User: The target is ATPase P from Desulfobacteraceae.

Target sequence: MTIENILFDYNGTLAVDGIPVAGVREKINTHAGKVNFHVITADTFGTVNKALSETACRVVTIPVEDQAKAKAAYLERLGPSVTLACGNGANDEITLKNAALGVAVMLEEGVNTRALMASDLVIRDILDLFAYLEKPGRVTACLRT

Starting binder sequence: QHHKTKEELAIEAFYEKKKDPLRAPEAVDIEKVMDEFKNGGLSIEQFFDAQDAVQDGYDPFADALVAQERAALAAL

This is the structural model for those sequences.
Amino acid sequence: MTIENILFDYNGTLAVDGIPVAGVREKINTHAGKVNFHVITADTFGTVNKALSETACRVVTIPVEDQAKAKAAYLERLGPSVTLACGNGANDEITLKNAALGVAVMLEEGVNTRALMASDLVIRDILDLFAYLEKPGRVTACLRT
Amino acid sequence: QHHKTKEELAIEAFYEKKKDPLRAPEAVDIEKVMDEFKNGGLSIEQFFDAQDAVQDGYDPFADALVAQERAALAAL
Repeated sequence: MTIENILFDYNGTLAVDGIPVAGVREKINTHAGKVNFHVITADTFGTVNKALSETACRVVTIPVEDQAKAKAAYLERLGPSVTLACGNGANDEITLKNAALGVAVMLEEGVNTRALMASDLVIRDILDLFAYLEKPGRVTACLRT
Repeated sequence: QHHKTKEELAIEAFYEKKKDPLRAPEAVDIEKVMDEFKNGGLSIEQFFDAQDAVQDGYDPFADALVAQERAALAAL
């Protein structure tokens, strides 16, 4: 499995109360030469773009309505078989199920149970995601059957 | 540059020159792209293409020209 893209939801995944988790922007920038980072949001006011200024990622804005459908369409555009998806909400269920690796993120805002059940693994700290890129054996051990 | 062929560079230069009259003086608001999508004027793929254009500093409604460039590159 070769991961070319990482697709993040913003609130509850990269951010708590709209503020990026400390260190996450630096981690994205450190790994930007290895993978393409995408952040998907329903924020049309530019708040997410501003919060992620100078961060090497593509911010994708979607309608507030039918977010699950738009997220799934964006995953198809990226290529599910080469994309790792991260999310926490009910509208991430399809994306987490269909991505090559679905990661449910359980920050202080919690994680939706449908998203959790659709995912391949759960992390409590978004920074632990970057350990896959740094120490791939950790993810392999978690997925061992 | 060393990762692109002479033909790819020529195609890119040709379309960059054609895009100049269509380049917006200021970035078009994502809200306008969103409104067009909600009104049924864009497919989901056109919507994502238009957003890429906004972030790259181009007129998002110049999709036809961008699509022509992409098709020319794919034919190589």

Advisor: All structures and binding effects described here come from computation rather than measurement.

User: What does D35->N do in the binder's first helix?

Advisor: Predicted binding is essentially unchanged. Neither side chain keeps hold of the target, although binder I44 now touches target A73. The starting design remains the best so far.

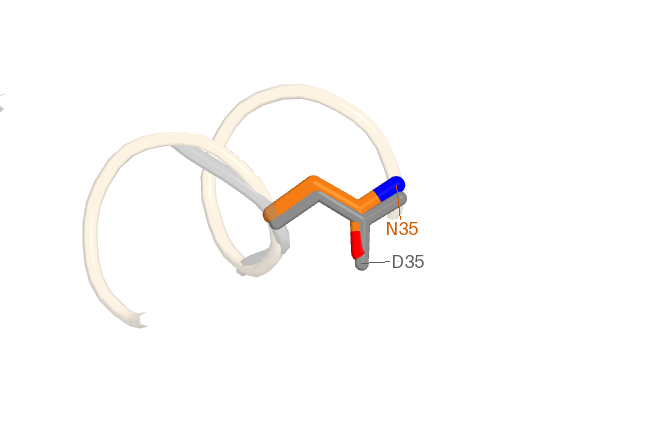
D35->N with no target residue near enough to draw, in close-up colours of gray for the old side chain, orange for the new and blue for the target. Only one of the repeated predictions is pictured each time, with dashes for its possible hydrogen bonds; the text counts only contacts that most of the models share.

User: What about F48->D, in the second helix?

Advisor: It is predicted to destabilize the complex and is dropped. F48 lies against target V60, A73, Y74 and R77, a largely nonpolar patch that a small, charged aspartate probably cannot cover. The variant's pose is too uncertain to show new contacts.

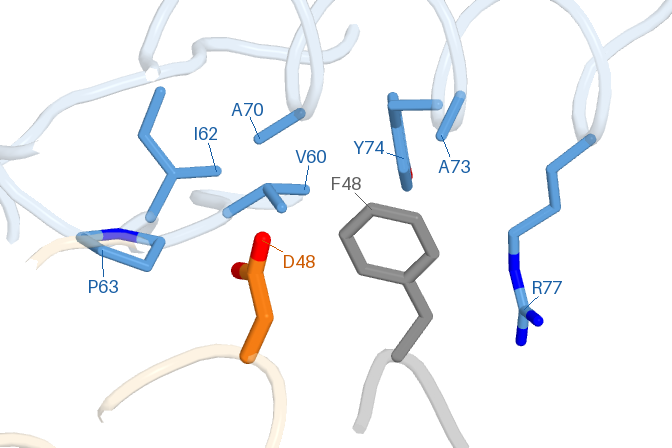
F48->D laid onto the earlier pose, with target V60, I62, P63, A70, A73, Y74 and R77.

User: And Q51->D, one turn along?

Advisor: This is expected to reduce affinity sharply, so Q51 stays. Glutamine hydrogen-bonds to the backbone of T61, on a target strand. Aspartate is shorter and has no side-chain donor, a likely explanation, though the variant cannot be placed reliably.

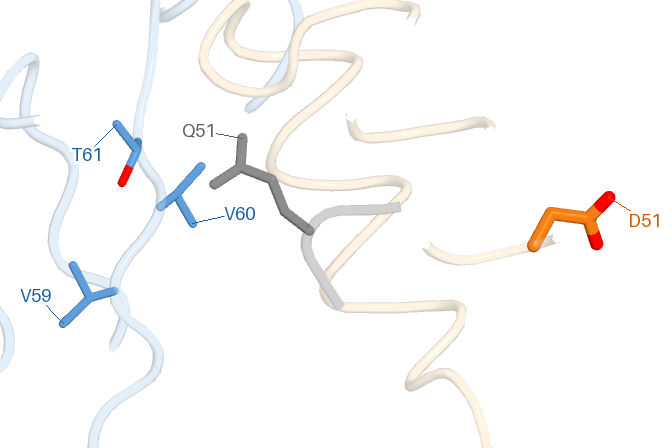
Q51->D laid onto the earlier pose, with target V59, V60 and T61.

User: How does F47->Q fare in the same helix?

Advisor: It is far inferior by the score and is discarded. F47 rests against target I62 and P63, and flexible, polar glutamine presumably cannot replace that broad ring. No dependable pose emerges.

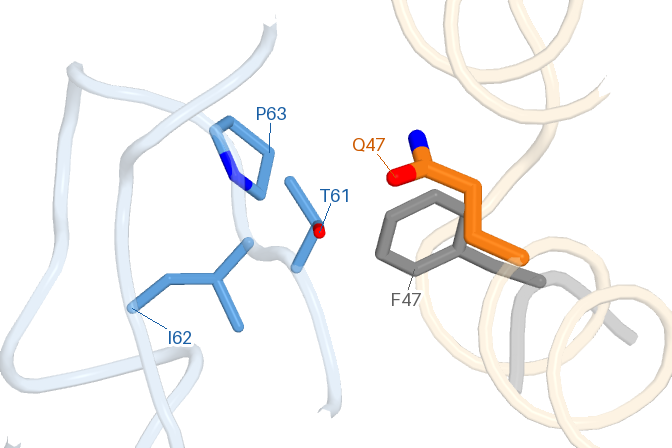
F47->Q beside target T61, I62 and P63.

User: And F47->Y?

Advisor: The modelled interface improves greatly, making this the best design so far. In place of phenylalanine's contacts with target I62 and P63, tyrosine hydrogen-bonds to the target's T61 backbone. Given the glutamine result, the advantage seems to lie in a polar group carried on an aromatic ring. The first helix also gains contacts: binder K19 pairs with target E54, while binder D20 and R23 meet target K50.

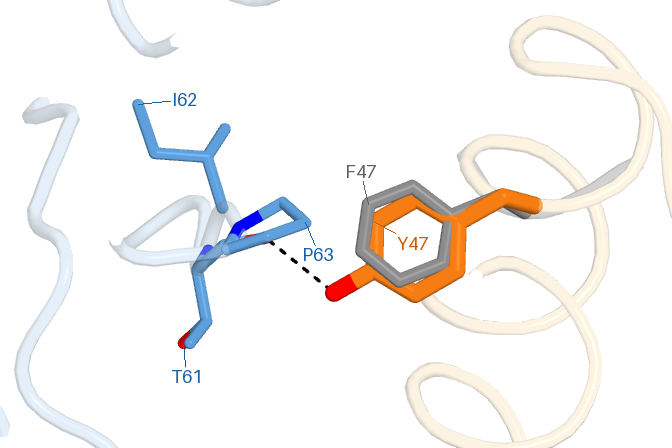
F47->Y beside target T61, I62 and P63.

User: What happens with R23->E in the first helix?

Advisor: It is predicted to diminish binding severely, so R23 is kept. Despite their like charges, arginine lies against target K50, and it hydrogen-bonds to target S53. Glutamate might seem a natural partner for lysine, yet it makes no lasting contact, and the salt bridges of binder K19 and D20 vanish too. Reach and hydrogen bonding appear to outweigh charge here.

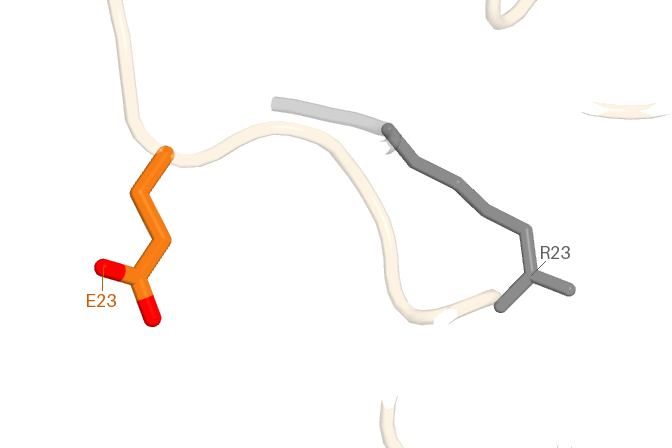
R23->E with the old binder laid onto the new pose and no target residue near enough to draw.

User: What about D20->N and E45->D together, one in each helix?

Advisor: The modelled interface deteriorates badly, and neither is kept. N20 loses the salt bridge to target K50, while the shorter D45 trades a salt bridge with target R77 for a backbone hydrogen bond. Contacts from binder K19 and R23 also go. Either mutation, or both, could be responsible.

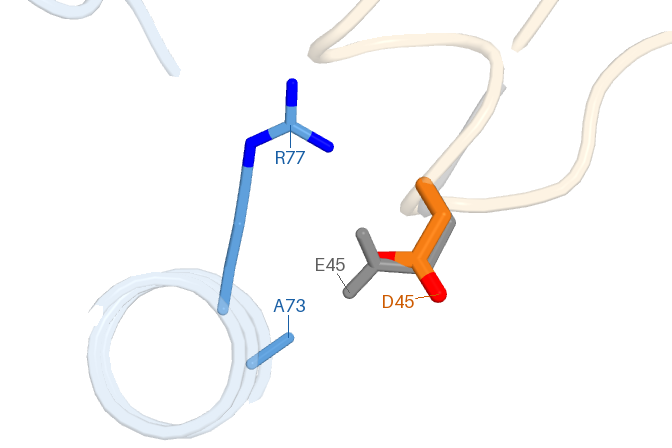
E45->D beside target A73 and R77.

User: What does V66->P do in the second helix?

Advisor: It is predicted to destabilize the complex greatly and is set aside. Valine touches target E54, whereas proline does not, and it may distort the helix because it lacks a backbone NH. The binder shifts, making new contacts through its F14 and Y15 but losing those from K19, D20 and R23 to target E54 and K50.

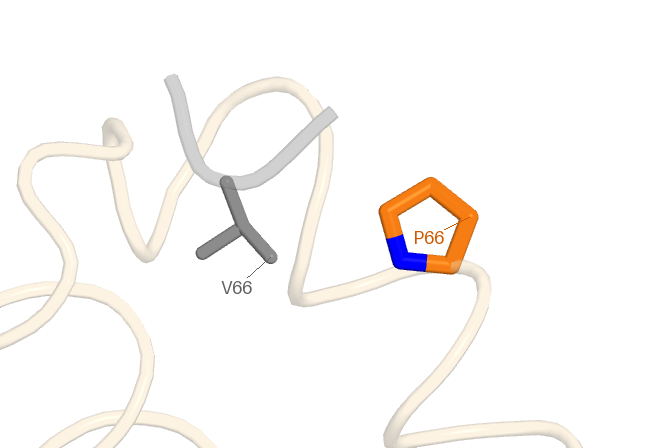
V66->P with the old binder laid onto the new pose and no target residue near enough to draw.

User: How about I30->M in the first helix with A62->M in the second?

Advisor: The pair is expected to enhance affinity and gives the best design so far. I30 touches target T61, while the longer M30 meets target F45, an aromatic partner well suited to methionine. Position 62 stays off the target. Binder E26 also reaches target F45 and binder Y47 adds a hydrogen bond to target T61, though some contacts disappear, including binder K38's salt bridge to target E65. Neither mutation can be credited alone.

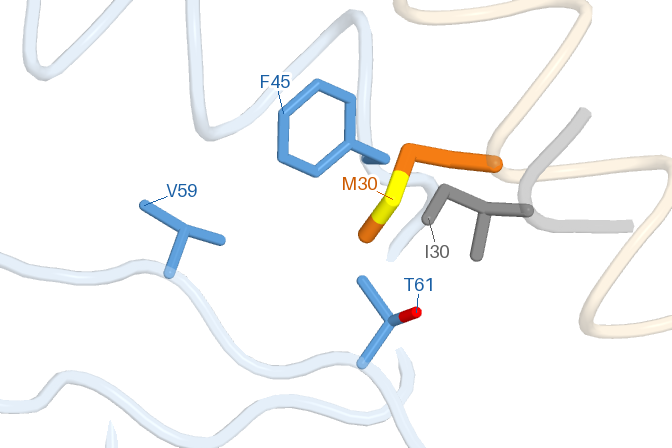
I30->M beside target F45, V59 and T61.

User: And the neighboring E31->D?

Advisor: It is level by the score, so E31 stays. Glutamate only grazes target T44 and F45, and aspartate falls short of them. Binder Q51 loses a hydrogen bond to target T61 without evident cost.

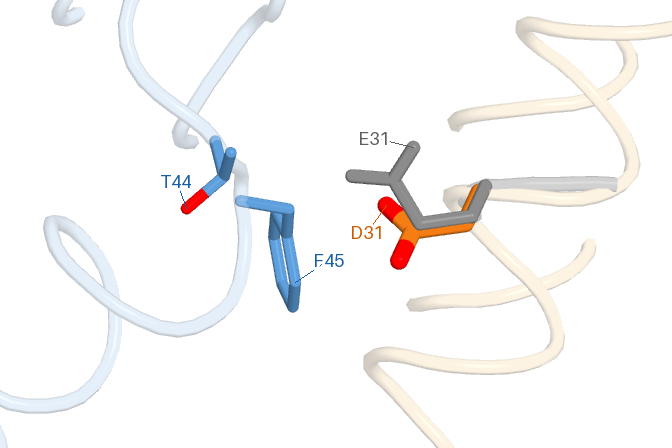
E31->D beside target T44 and F45.

User: What comes of P21->A in the first helix?

Advisor: It is predicted to boost binding and becomes the best design so far. Neither residue engages the target, so the effect is probably indirect, perhaps through a more relaxed helix. Binder E26 gains a hydrogen bond to target N49, and binder E16 no longer sits near the like-charged target E54.

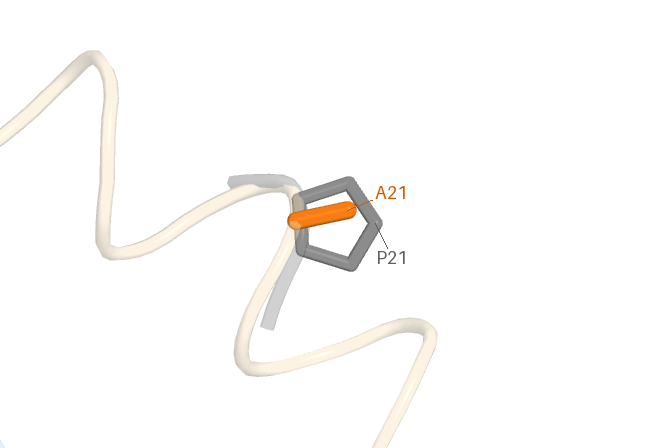
P21->A with no target residue near enough to draw.

User: What about K38->R, later in that helix?

Advisor: Expected affinity holds steady, and K38 remains. Lysine touches target P63, while arginine forms a salt bridge with target E65, apparently an even exchange.

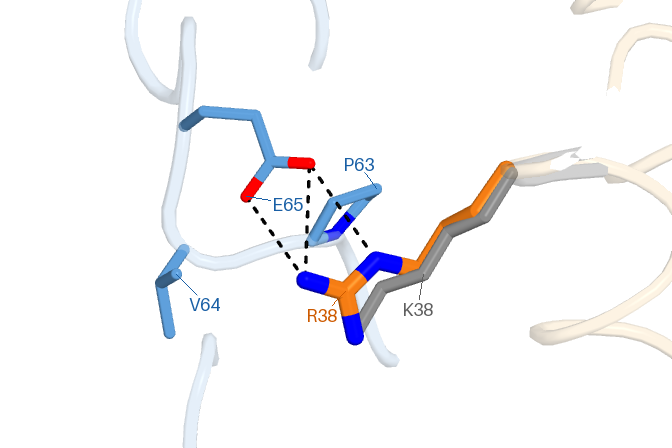
K38->R beside target P63, V64 and E65.

User: And A27->T, also in the first helix?

Advisor: The modelled interface is about as good as before, so A27 stays. Alanine skims target F45 and G46. The larger threonine settles against G46 with no clear benefit.

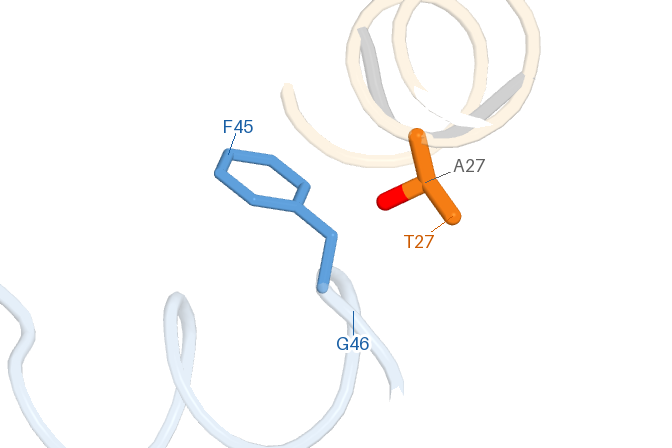
A27->T beside target F45 and G46.

User: What does Q55->E do in the second helix?

Advisor: Predicted stability hardly moves, and Q55 is retained. Both residues touch target F45 and R58 and hydrogen-bond to the target's V59 backbone. Glutamate adds a salt bridge to R58, which may matter little because binder D52, D56 and D59 already pair with it.

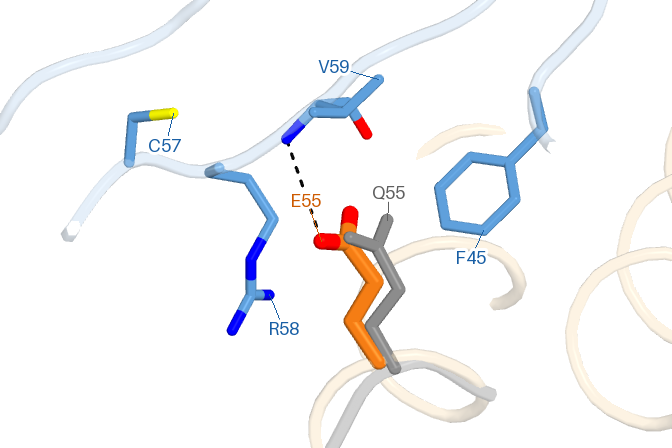
Q55->E beside target F45, C57, R58 and V59.

User: How do I44->M and R70->K fare together in that helix?

Advisor: The variant ties by the score and is not carried forward. I44 touches target A70 and A73, but methionine reaches only A70. K70 gives up arginine's faint contact with target E54, and binder Q51 loses a hydrogen bond to target T61. Together these changes seem tolerated.

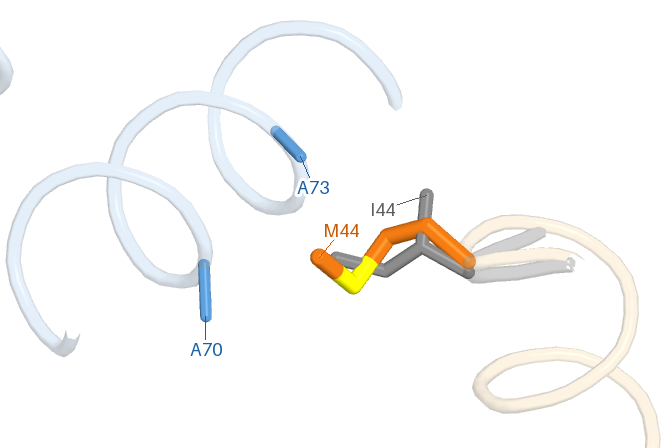
I44->M beside target A70 and A73.

User: What about E26->D in the first helix?

Advisor: Predicted binding is much the same, so E26 stays. The shorter acid still touches target F45 but loses the hydrogen bond to target N49, and binder Q55 loses its bond to the target's V59 backbone. Neither bond appears essential here.

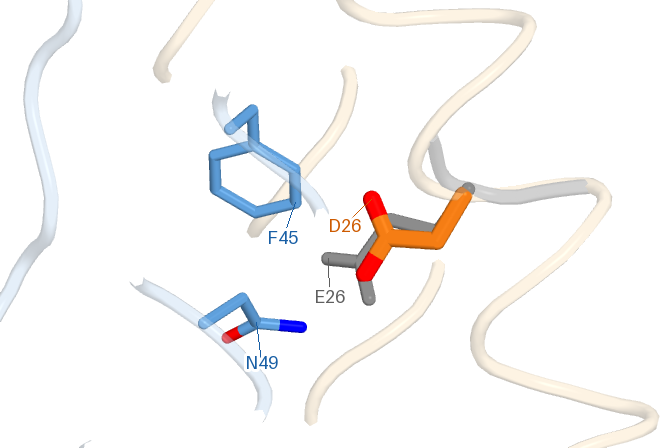
E26->D beside target F45 and N49.

User: And K19->T with D20->S, earlier in that helix?

Advisor: The pair is predicted to diminish binding and is dropped. These short, neutral residues give up the salt bridges to target E54 and K50, respectively, and binder R23 also leaves K50. The charged cluster seems to matter, though the two mutations cannot be separated.

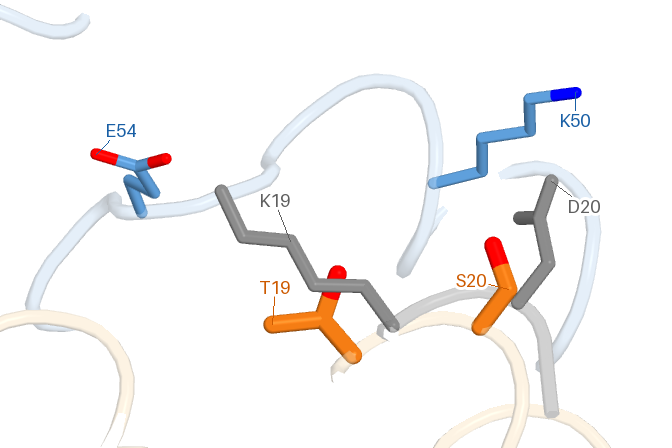
K19->T and D20->S beside target K50 and E54.

User: What happens with E31->N?

Advisor: Expected affinity is about unchanged, and E31 is kept. Like aspartate, asparagine loses the glancing contact with target T44 and F45, suggesting that this position contributes little.

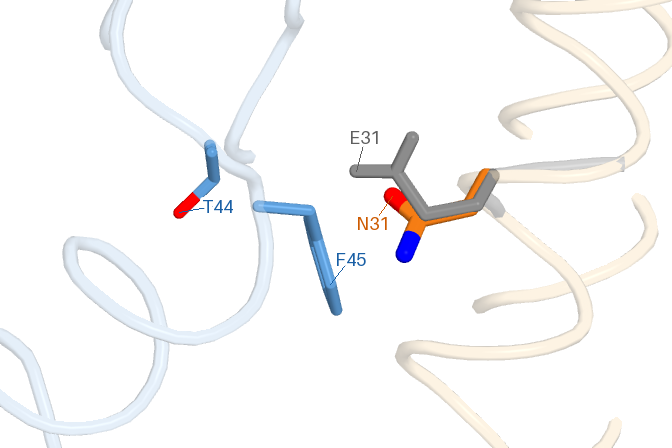
E31->N beside target T44 and F45.

User: And E69->K in the second helix?

Advisor: It is comparable by the score, so E69 remains. Lysine replaces a like-charge encounter with target E54 by a salt bridge. That looks favorable, and the contacts do not explain the lack of gain.

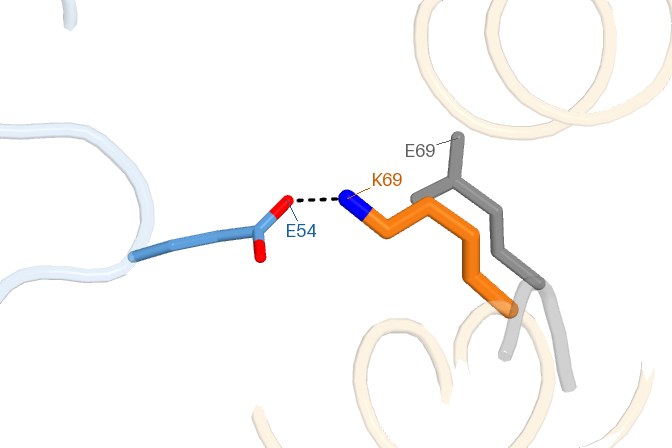
E69->K beside target E54.

User: Which design is best overall?

Advisor: The one carrying P21->A, I30->M, F47->Y and A62->M. It is far superior to the start by the score, and its interface is predicted with confidence.

Final binder sequence: QHHKTKEELAIEAFYEKKKDALRAPEAVDMEKVMDEFKNGGLSIEQYFDAQDAVQDGYDPFMDALVAQERAALAAL

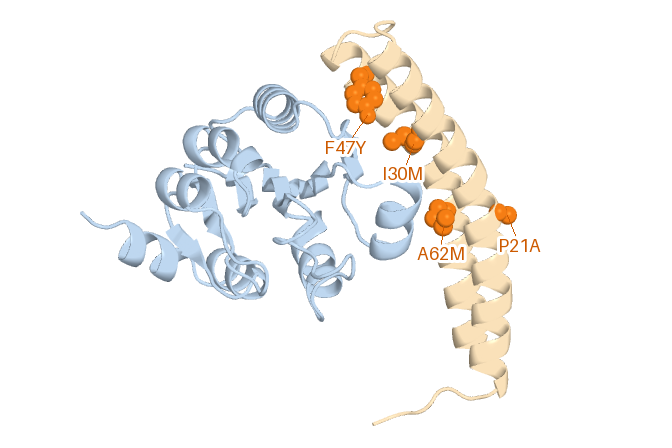
The final complex, with the target pale blue, the binder pale orange and side chains that differ from the start as orange spheres.

User: What does this target want from a binder?

Advisor: The predictions favor a second helix with tyrosine at 47 and glutamine at 51, both hydrogen-bonding to target T61, and phenylalanine at 48 covering target V60, A73, Y74 and R77. Around them, binder acids at 45, 49, 52, 56 and 59 pair with target R77 and R58, although their individual contributions are unresolved.

In the first helix, the predictions favor K19, D20 and R23 facing target E54, K50 and S53, with alanine rather than proline at 21. Nonpolar binder M30 meets target F45, while binder M34 and F37 lie against target P63.

They disfavor aspartate at binder 48 or 51, glutamine at 47, glutamate at 23, proline at 66, and removing the charges at 19 and 20 together. Binder positions 27, 31 and 35 tolerate the substitutions tried, and new salt bridges from 38, 55 or 69 bring no clear predicted gain.